Shaping a nanobody against an ArsR-family regulator

A tryptophan on a strand, just past a short glycine–lysine loop, is the most distinctive residue of this site on an ArsR-family transcriptional regulator from Corynebacterium. Nearby lie a histidine, several arginines and an acidic helix. Nothing here is measured in a laboratory: the structures are predicted, and each effect is judged from the computed interface.

The target sequence, possibly one domain of the protein, is: MPSAVLADAQNHKASQLFKILGDPTRLHLLYLIANETRSRLCCVDLSESLNISAPTVTHHMKKLEAVNLVFRRKHGKWTFYEVNRTEFNKINKLVNTL

The starting nanobody, numbered sequentially rather than by an antibody scheme, is: QVQLVESGGGLVQAGGSLRLSCAASGSTFSDYNMGWYRQAPGKQRDFLAVIGSKGVTYYADSVKGRFTISRDNAKNTAYLQMNSLKVEDTAVYYCAASEFGRGDDLYWGQGTQVTVSS

A model of the two together, with the target as the first chain:
């Protein structure tokens, strides 16, 4: 069996994901989104919860969306965010193989 | 249930200004995020601006710098100050409200017509 050497593409993807996760504000945003049962948090909700500006929230959410860790959802024209549980499960599997 | 009534629409010349009001009743106004949308004939309703219960604002790129959203919790009213109006701003303008964490469940006003003439 292979001795746990990641393929080059998998290693680069994992490195990018860990770099994106290595920001305390982004972790707080993820925690809020993941722990709000029945909630659909918009950028203003997140901004007011963390006492940071709405452009700052949008900046961080774009980084998370670019690596598929969150979804931006619309209901009518109101935008809210959800965690991509499938992508986080891939991270969990990777960590478990270390 | 929150109920919303817009006012302040009308006819204005291009380059002019107009201030819309959205009076809220039937619920605690300070608990709501307040937003403004518009709908031109034959088009979908477009987001313009939102203001949170603590005053944080966010704007659509199309209106940044020209429109200002505000609120007066003592009067249970949200406002949209519209400056440098263009013919393309002609639409029905709608007030909207949502509770914290209920961005998927909006309450709507009846709308107010804004017509910008050249």
């Amino acid at each position: 069996m292979p001795s746990a050497v990641l393929a080059d593409a998998q290693n680069h993807k994992a490195s990018q994901l860990f770099k994106i996760l290595g920001d305390p504000t982004r972790l707080h945003l993820l925690y809020l989104i993941a722990n709000e049962t029945r909630s659909r948090l918009c950028c203003v909700d997140l901004s007011e919860s963390l006492n940071i500006s709405a452009p700052t929230v949008t900046h961080h959410m774009k980084k998370l969306e670019a690596v598929n860790l969150v979804f931006r959802r619309k209901h009518g024209k109101w935008t809210f965010y959800e965690v991509n549980r499938t992508e986080f499960n891939k991270i969990n599997k990777l960590v478990n193989t270390l | 249930q929150v109920q919303l009534v817009e006012s302040g629409g009308g006819l204005v010349q291009a380059g002019g200004s107009l201030r819309l009001s959205c009076a809220a009743s039937g619920s605690t106004f300070s608990d709501y995020n307040m937003g403004w949308y518009r709908q031109a004939p034959g088009k979908q309703r477009d987001f313009l601006a939102v203001i949170g219960s603590k005053g944080v604002t966010y704007y659509a790129d199309s209106v940044k710098g020209r429109f200002t959203i505000s609120r007066d919790n003592a009067k249970n009213t949200a406002y949209l100050q519209m400056n440098s109006l263009k013919v393309e701003d002609t639409a029905v303008y709608y007030c909207a409200a949502s509770e914290f964490g209920r961005g998927d469940d909006l309450y709507w006003g009846q709308g107010t017509q804004v017509t910008v003439s050249s």

Initially, the nanobody's CDR3 runs along target Arg40, its CDR2 meets target Glu48, and its Asn33, Tyr37, Val50 and Leu106 surround target Trp78. Each candidate is made from, and compared with, the best design so far.

The first candidate, T57F with D104E, is a poorer predicted binder. Thr57 in CDR2 only grazes target Ala54, whereas Asp104 in CDR3 lies against target Arg40, His75 and Phe80. The variant has no reliable pose, so neither substitution can be singled out.

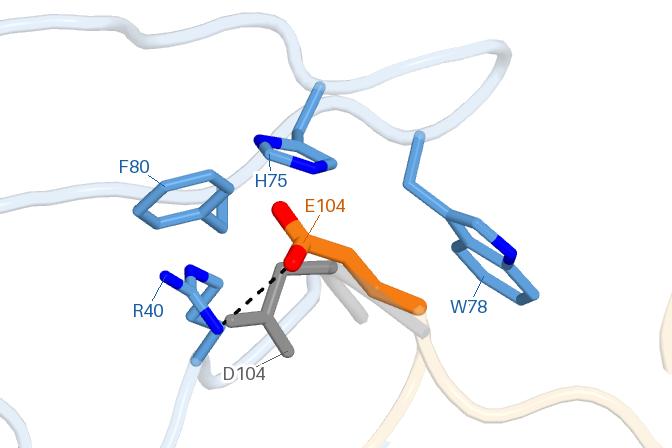
D104E beside target Arg40, His75 and Phe80, with the old side chain gray, the new one orange and the target's residues blue. Dashes in these pictures mark polar contacts in a single prediction; only those that persist from model to model count as bonds in the text.

Combining S53Y with F100R also gives a poorer predicted binder. Ser53 in CDR2 hydrogen-bonds to target Glu48, and Phe100 in CDR3 rests on target Leu41 and Asp45. The new pair yields no dependable pose to explain the loss.

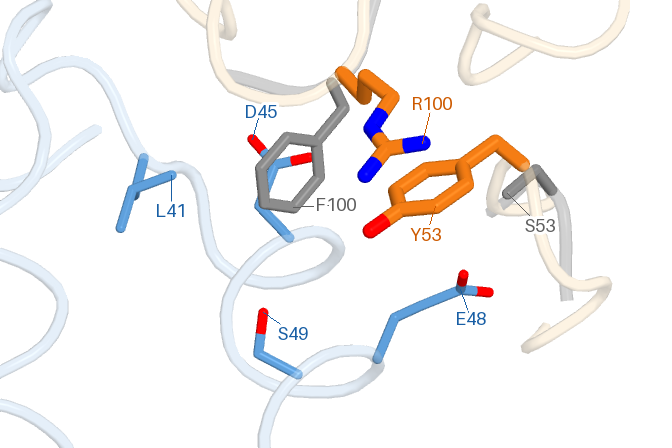
F100R and S53Y with target Leu41, Asp45 and Glu48.

G101V alone makes a poorer predicted binder. The backbone of Gly101 in CDR3 bonds to target Asp45 and to the backbone of target Arg40. Valine may fit badly in the loop as it stands, though its placement is too uncertain to tell.

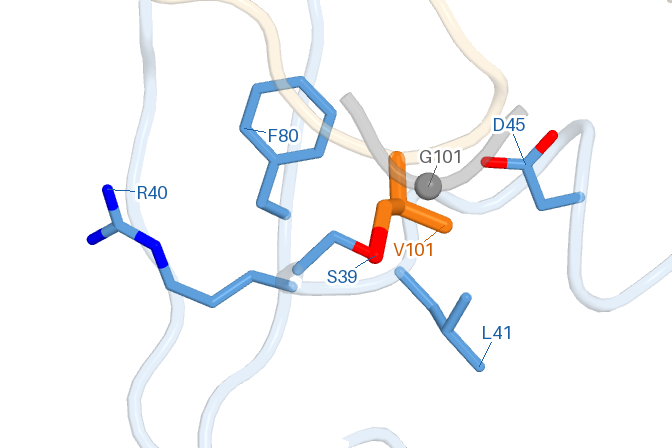
G101V near target Arg40, Leu41 and Asp45.

With G52H, the nanobody is a poorer predicted binder and cannot be placed with confidence. Gly52 in CDR2 just brushes target Val44 and Glu48, so there may be little room for a ring.

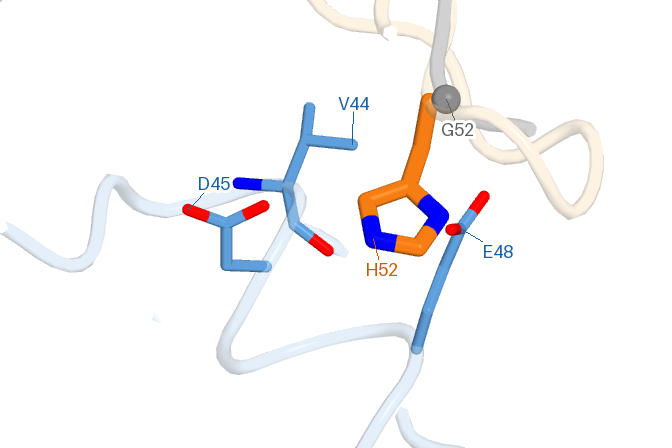
G52H laid onto the earlier design's pose, near target Val44 and Glu48.

Y58F with G103I is an essentially equal predicted binder and is not kept. In CDR2, Phe58 retains the tyrosine's contact with target Cys43 but not with Ala54. In CDR3, Ile103 trades glycine's backbone bond to target Arg40 for packing on target Cys42 and Trp78. Gains and losses may cancel.

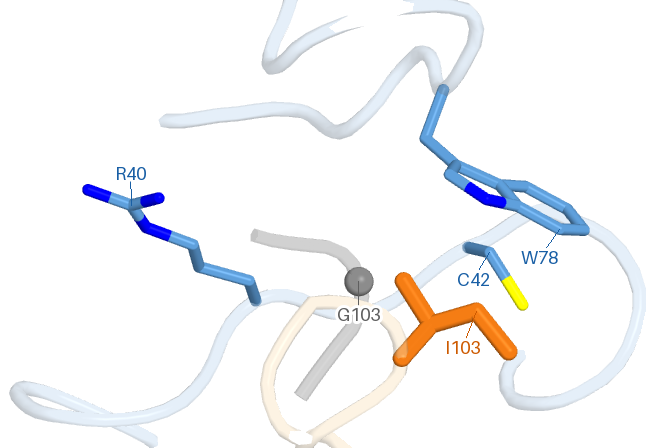
G103I with target Arg40, Cys42 and Trp78.

G52F produces a poorer predicted binder, again without a trustworthy pose. Both rings tried here fare worse than glycine, which suggests that the space beside target Val44 and Glu48 is tight.

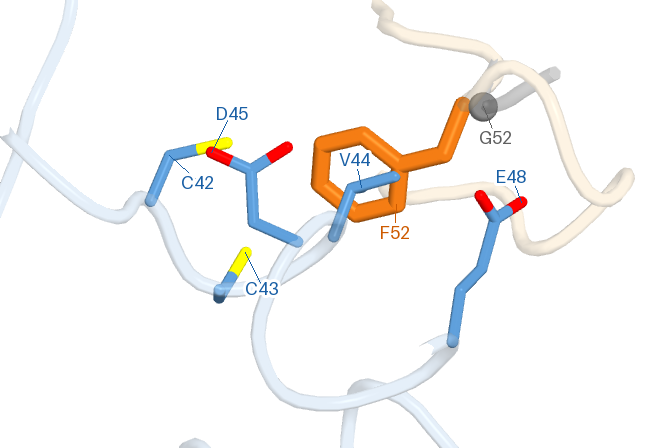
G52F laid onto the earlier design's pose, near target Val44, Asp45 and Glu48.

Y58L with F100L is a better predicted binder and becomes the best design so far. Leu58 packs on target Lys77, where tyrosine met Cys43 and Ala54, while Leu100 hardly reaches target Leu41 and Asp45. The nanobody's framework gains a hold: Tyr37 bonds to the backbone of target His75, and Phe47 lies against target Gly76 and Lys77. The smaller side chains may let it settle onto this loop, but their shares cannot be separated.

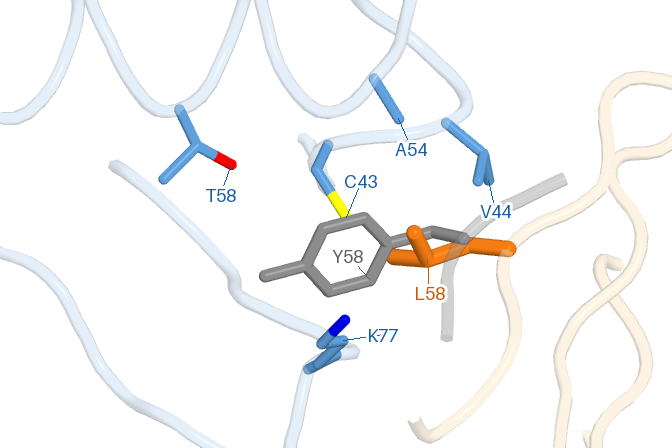
Y58L among target Cys43, Ala54 and Lys77.

Adding L100R and D104G gives a better predicted binder, and both are carried forward. Unlike the loosely engaged leucine, Arg100 forms a salt bridge with target Asp45, and its backbone bonds to target Arg38. Gly104 gives up the salt bridges that aspartate by now makes with target Arg40 and Arg73, but bonds through its backbone to target Arg73 and His75. The nanobody's Asp105 takes over the pairing with Arg73. Charges may be better matched, though neither substitution is isolated. Evidently arginine is not inherently unsuited to position 100, despite its earlier result alongside S53Y.

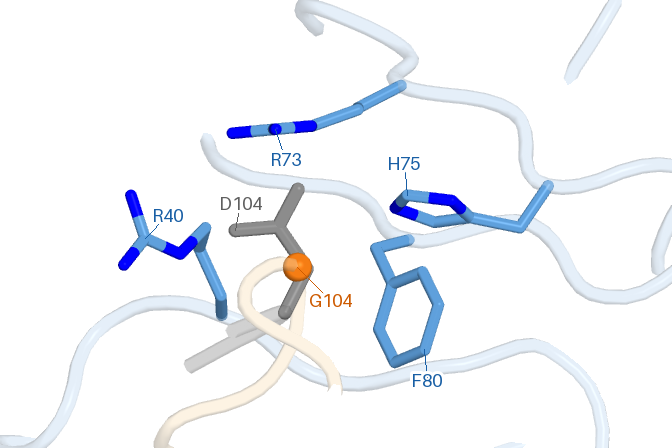
D104G with target Arg40, Arg73, His75 and Phe80.

N33Q is a much poorer predicted binder. Asn33 in CDR1 hydrogen-bonds to target Asp45 and packs on target Val44 and Trp78. Glutamine keeps the bond and the tryptophan contact but touches Cys42 instead of Val44. The longer side chain may fit awkwardly, although so small a change in contacts hardly explains so large a loss.

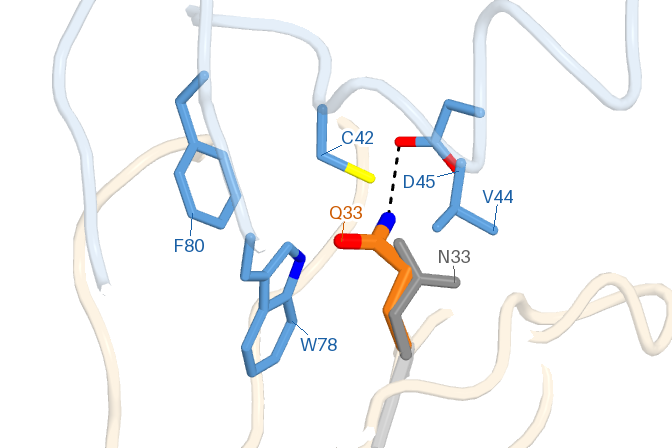
N33Q among target Cys42, Val44, Asp45 and Trp78.

S53D leaves an about equally good predicted binder and is not adopted. By now Ser53 scarcely meets target Glu48, and aspartate does likewise, which probably explains why the like charge is tolerated.

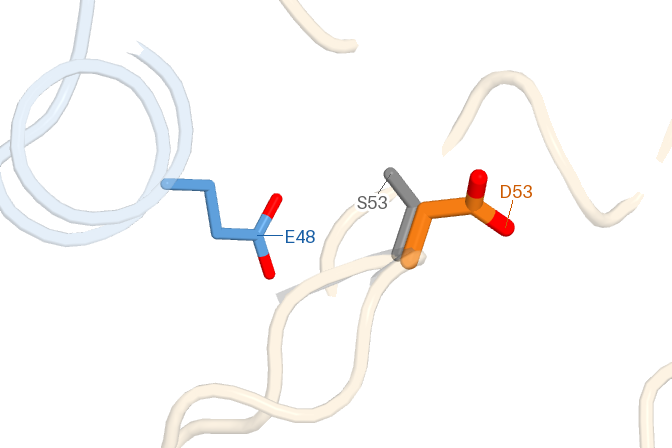
S53D beside target Glu48.

Together, S98G and G104I make a poorer predicted binder. Ser98 in CDR3 packs on target Trp78 and Phe80, whereas glycine only skims Trp78. Ile104 leans on target His75 but loses the backbone bonds to it and Arg73. Either loss could be responsible.

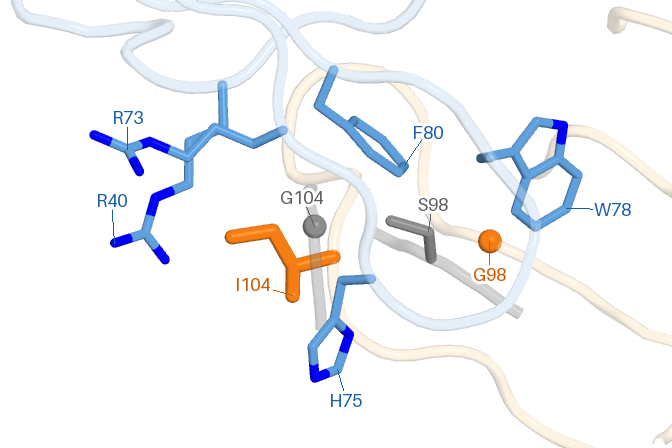
G104I and S98G with target Arg73, His75, Trp78 and Phe80.

A far poorer predicted binder results from L58N. Leucine covers target Ala54 and Lys77, while asparagine makes only glancing contact with target Cys43 and Val44. The nanobody's Tyr37 and Phe47 also let go of target His75 and Gly76, respectively. A nonpolar side chain here appears to help seat the framework.

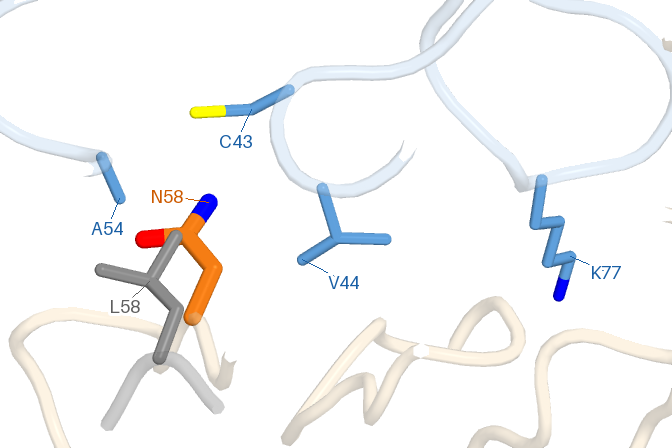
L58N with target Cys43, Val44, Ala54 and Lys77.

A96Y is a poorer predicted binder. At the base of CDR3, tyrosine packs on target Trp78, which alanine barely reaches, but the pose shifts. The nanobody's Asn33 loses target Val44 and Trp78, and its Tyr37 loses the bond to target His75. The new contact seems to cost more than it brings.

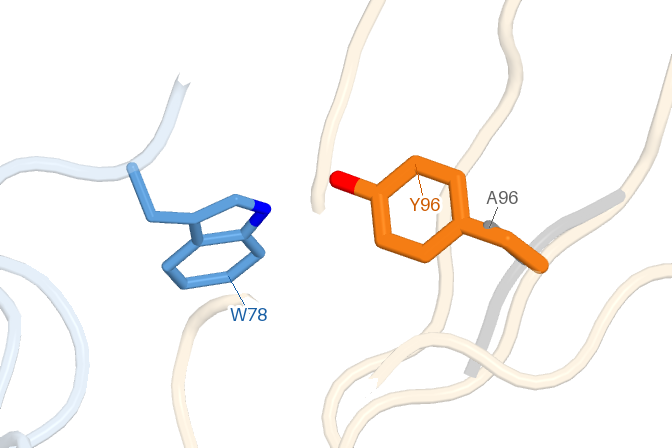
A96Y beside target Trp78, with the old binder laid onto the new pose.

D105A makes the nanobody a much poorer predicted binder. Aspartate's salt bridge with target Arg73 disappears, alanine finds no lasting contact, and the nanobody's Tyr37 parts from target His75. This single substitution suggests that the charge pair anchors that side of the interface.

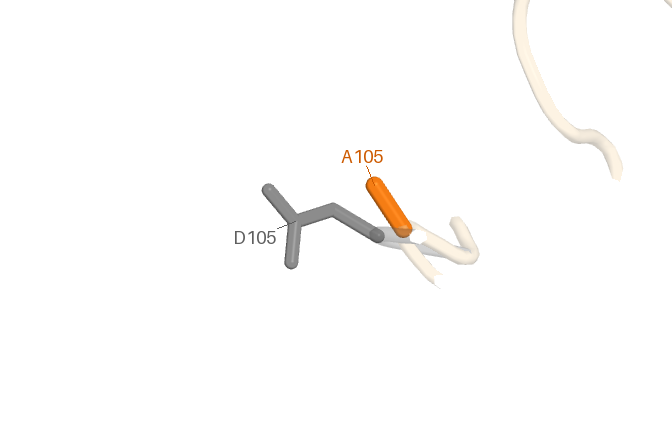
D105A with the old binder laid onto the new pose, and no target residue close enough to draw.

G103I with G104Y yields a far poorer predicted binder. Ile103 packs on target Cys42 and Trp78, and Tyr104 on target Arg40 and His75, but the glycines' backbone bonds to target Arg40, Arg73 and His75 vanish and the pose moves. G103I was tolerated earlier alongside Y58F, so bulk at position 104 is suspect, though not isolated.

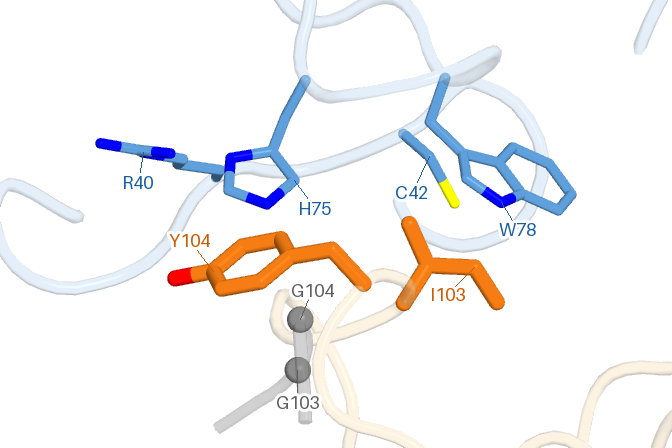
G104Y and G103I with target Arg40, Cys42, His75 and Trp78, the old binder laid onto the new pose.

G101V, tried on the present design, is a better predicted binder and is kept. Gly101 now only hovers near target Arg40 and its neighbours, whereas Val101 forms a backbone-to-backbone hydrogen bond with Arg40. Valine may steady a loop that has lost this bond. The same substitution hurt the starting design, where glycine already made it, so the effect appears to depend on context.

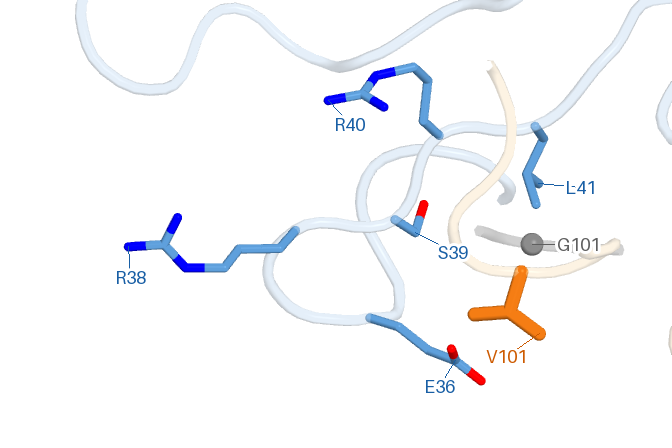
G101V beside target Arg38, Ser39, Arg40 and Leu41.

The best design overall carries Y58L, F100R, G101V and D104G. It is a far better predicted binder than the start, with a moderately confident modelled interface.

Its sequence is: QVQLVESGGGLVQAGGSLRLSCAASGSTFSDYNMGWYRQAPGKQRDFLAVIGSKGVTLYADSVKGRFTISRDNAKNTAYLQMNSLKVEDTAVYYCAASERVRGGDLYWGQGTQVTVSS

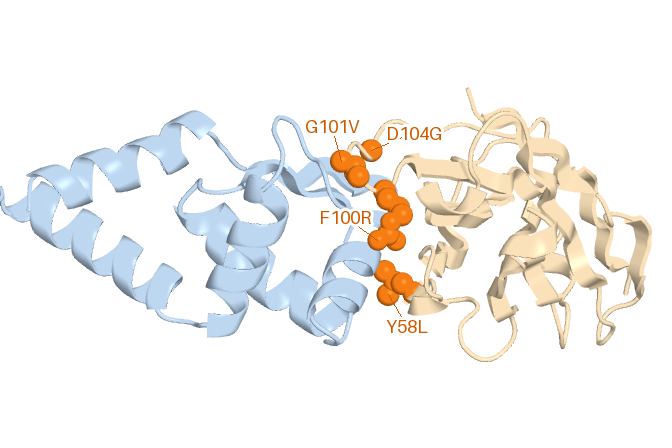
The final complex, with the target pale blue, the binder pale orange and side chains that differ from the start as orange spheres.

The predictions favor a nanobody that surrounds target Trp78 with Asn33, Tyr37, Phe47, Val50, Ser98 and Leu106, and that places a moderately sized nonpolar side chain, Leu58, against target Ala54 and Lys77. They favor complementary charges, above all the nanobody's Asp105 opposite target Arg73, along with its Arg100 opposite target Asp45. In this CDR3, they favor Val101 and Gly103 bonding to the backbone of target Arg40, and Gly104 bonding to target His75. They disfavor rings at nanobody positions 52 and 96, a longer amide at 33, a small polar residue at 58, removal of the acid at 105 and, less certainly, bulk at 104.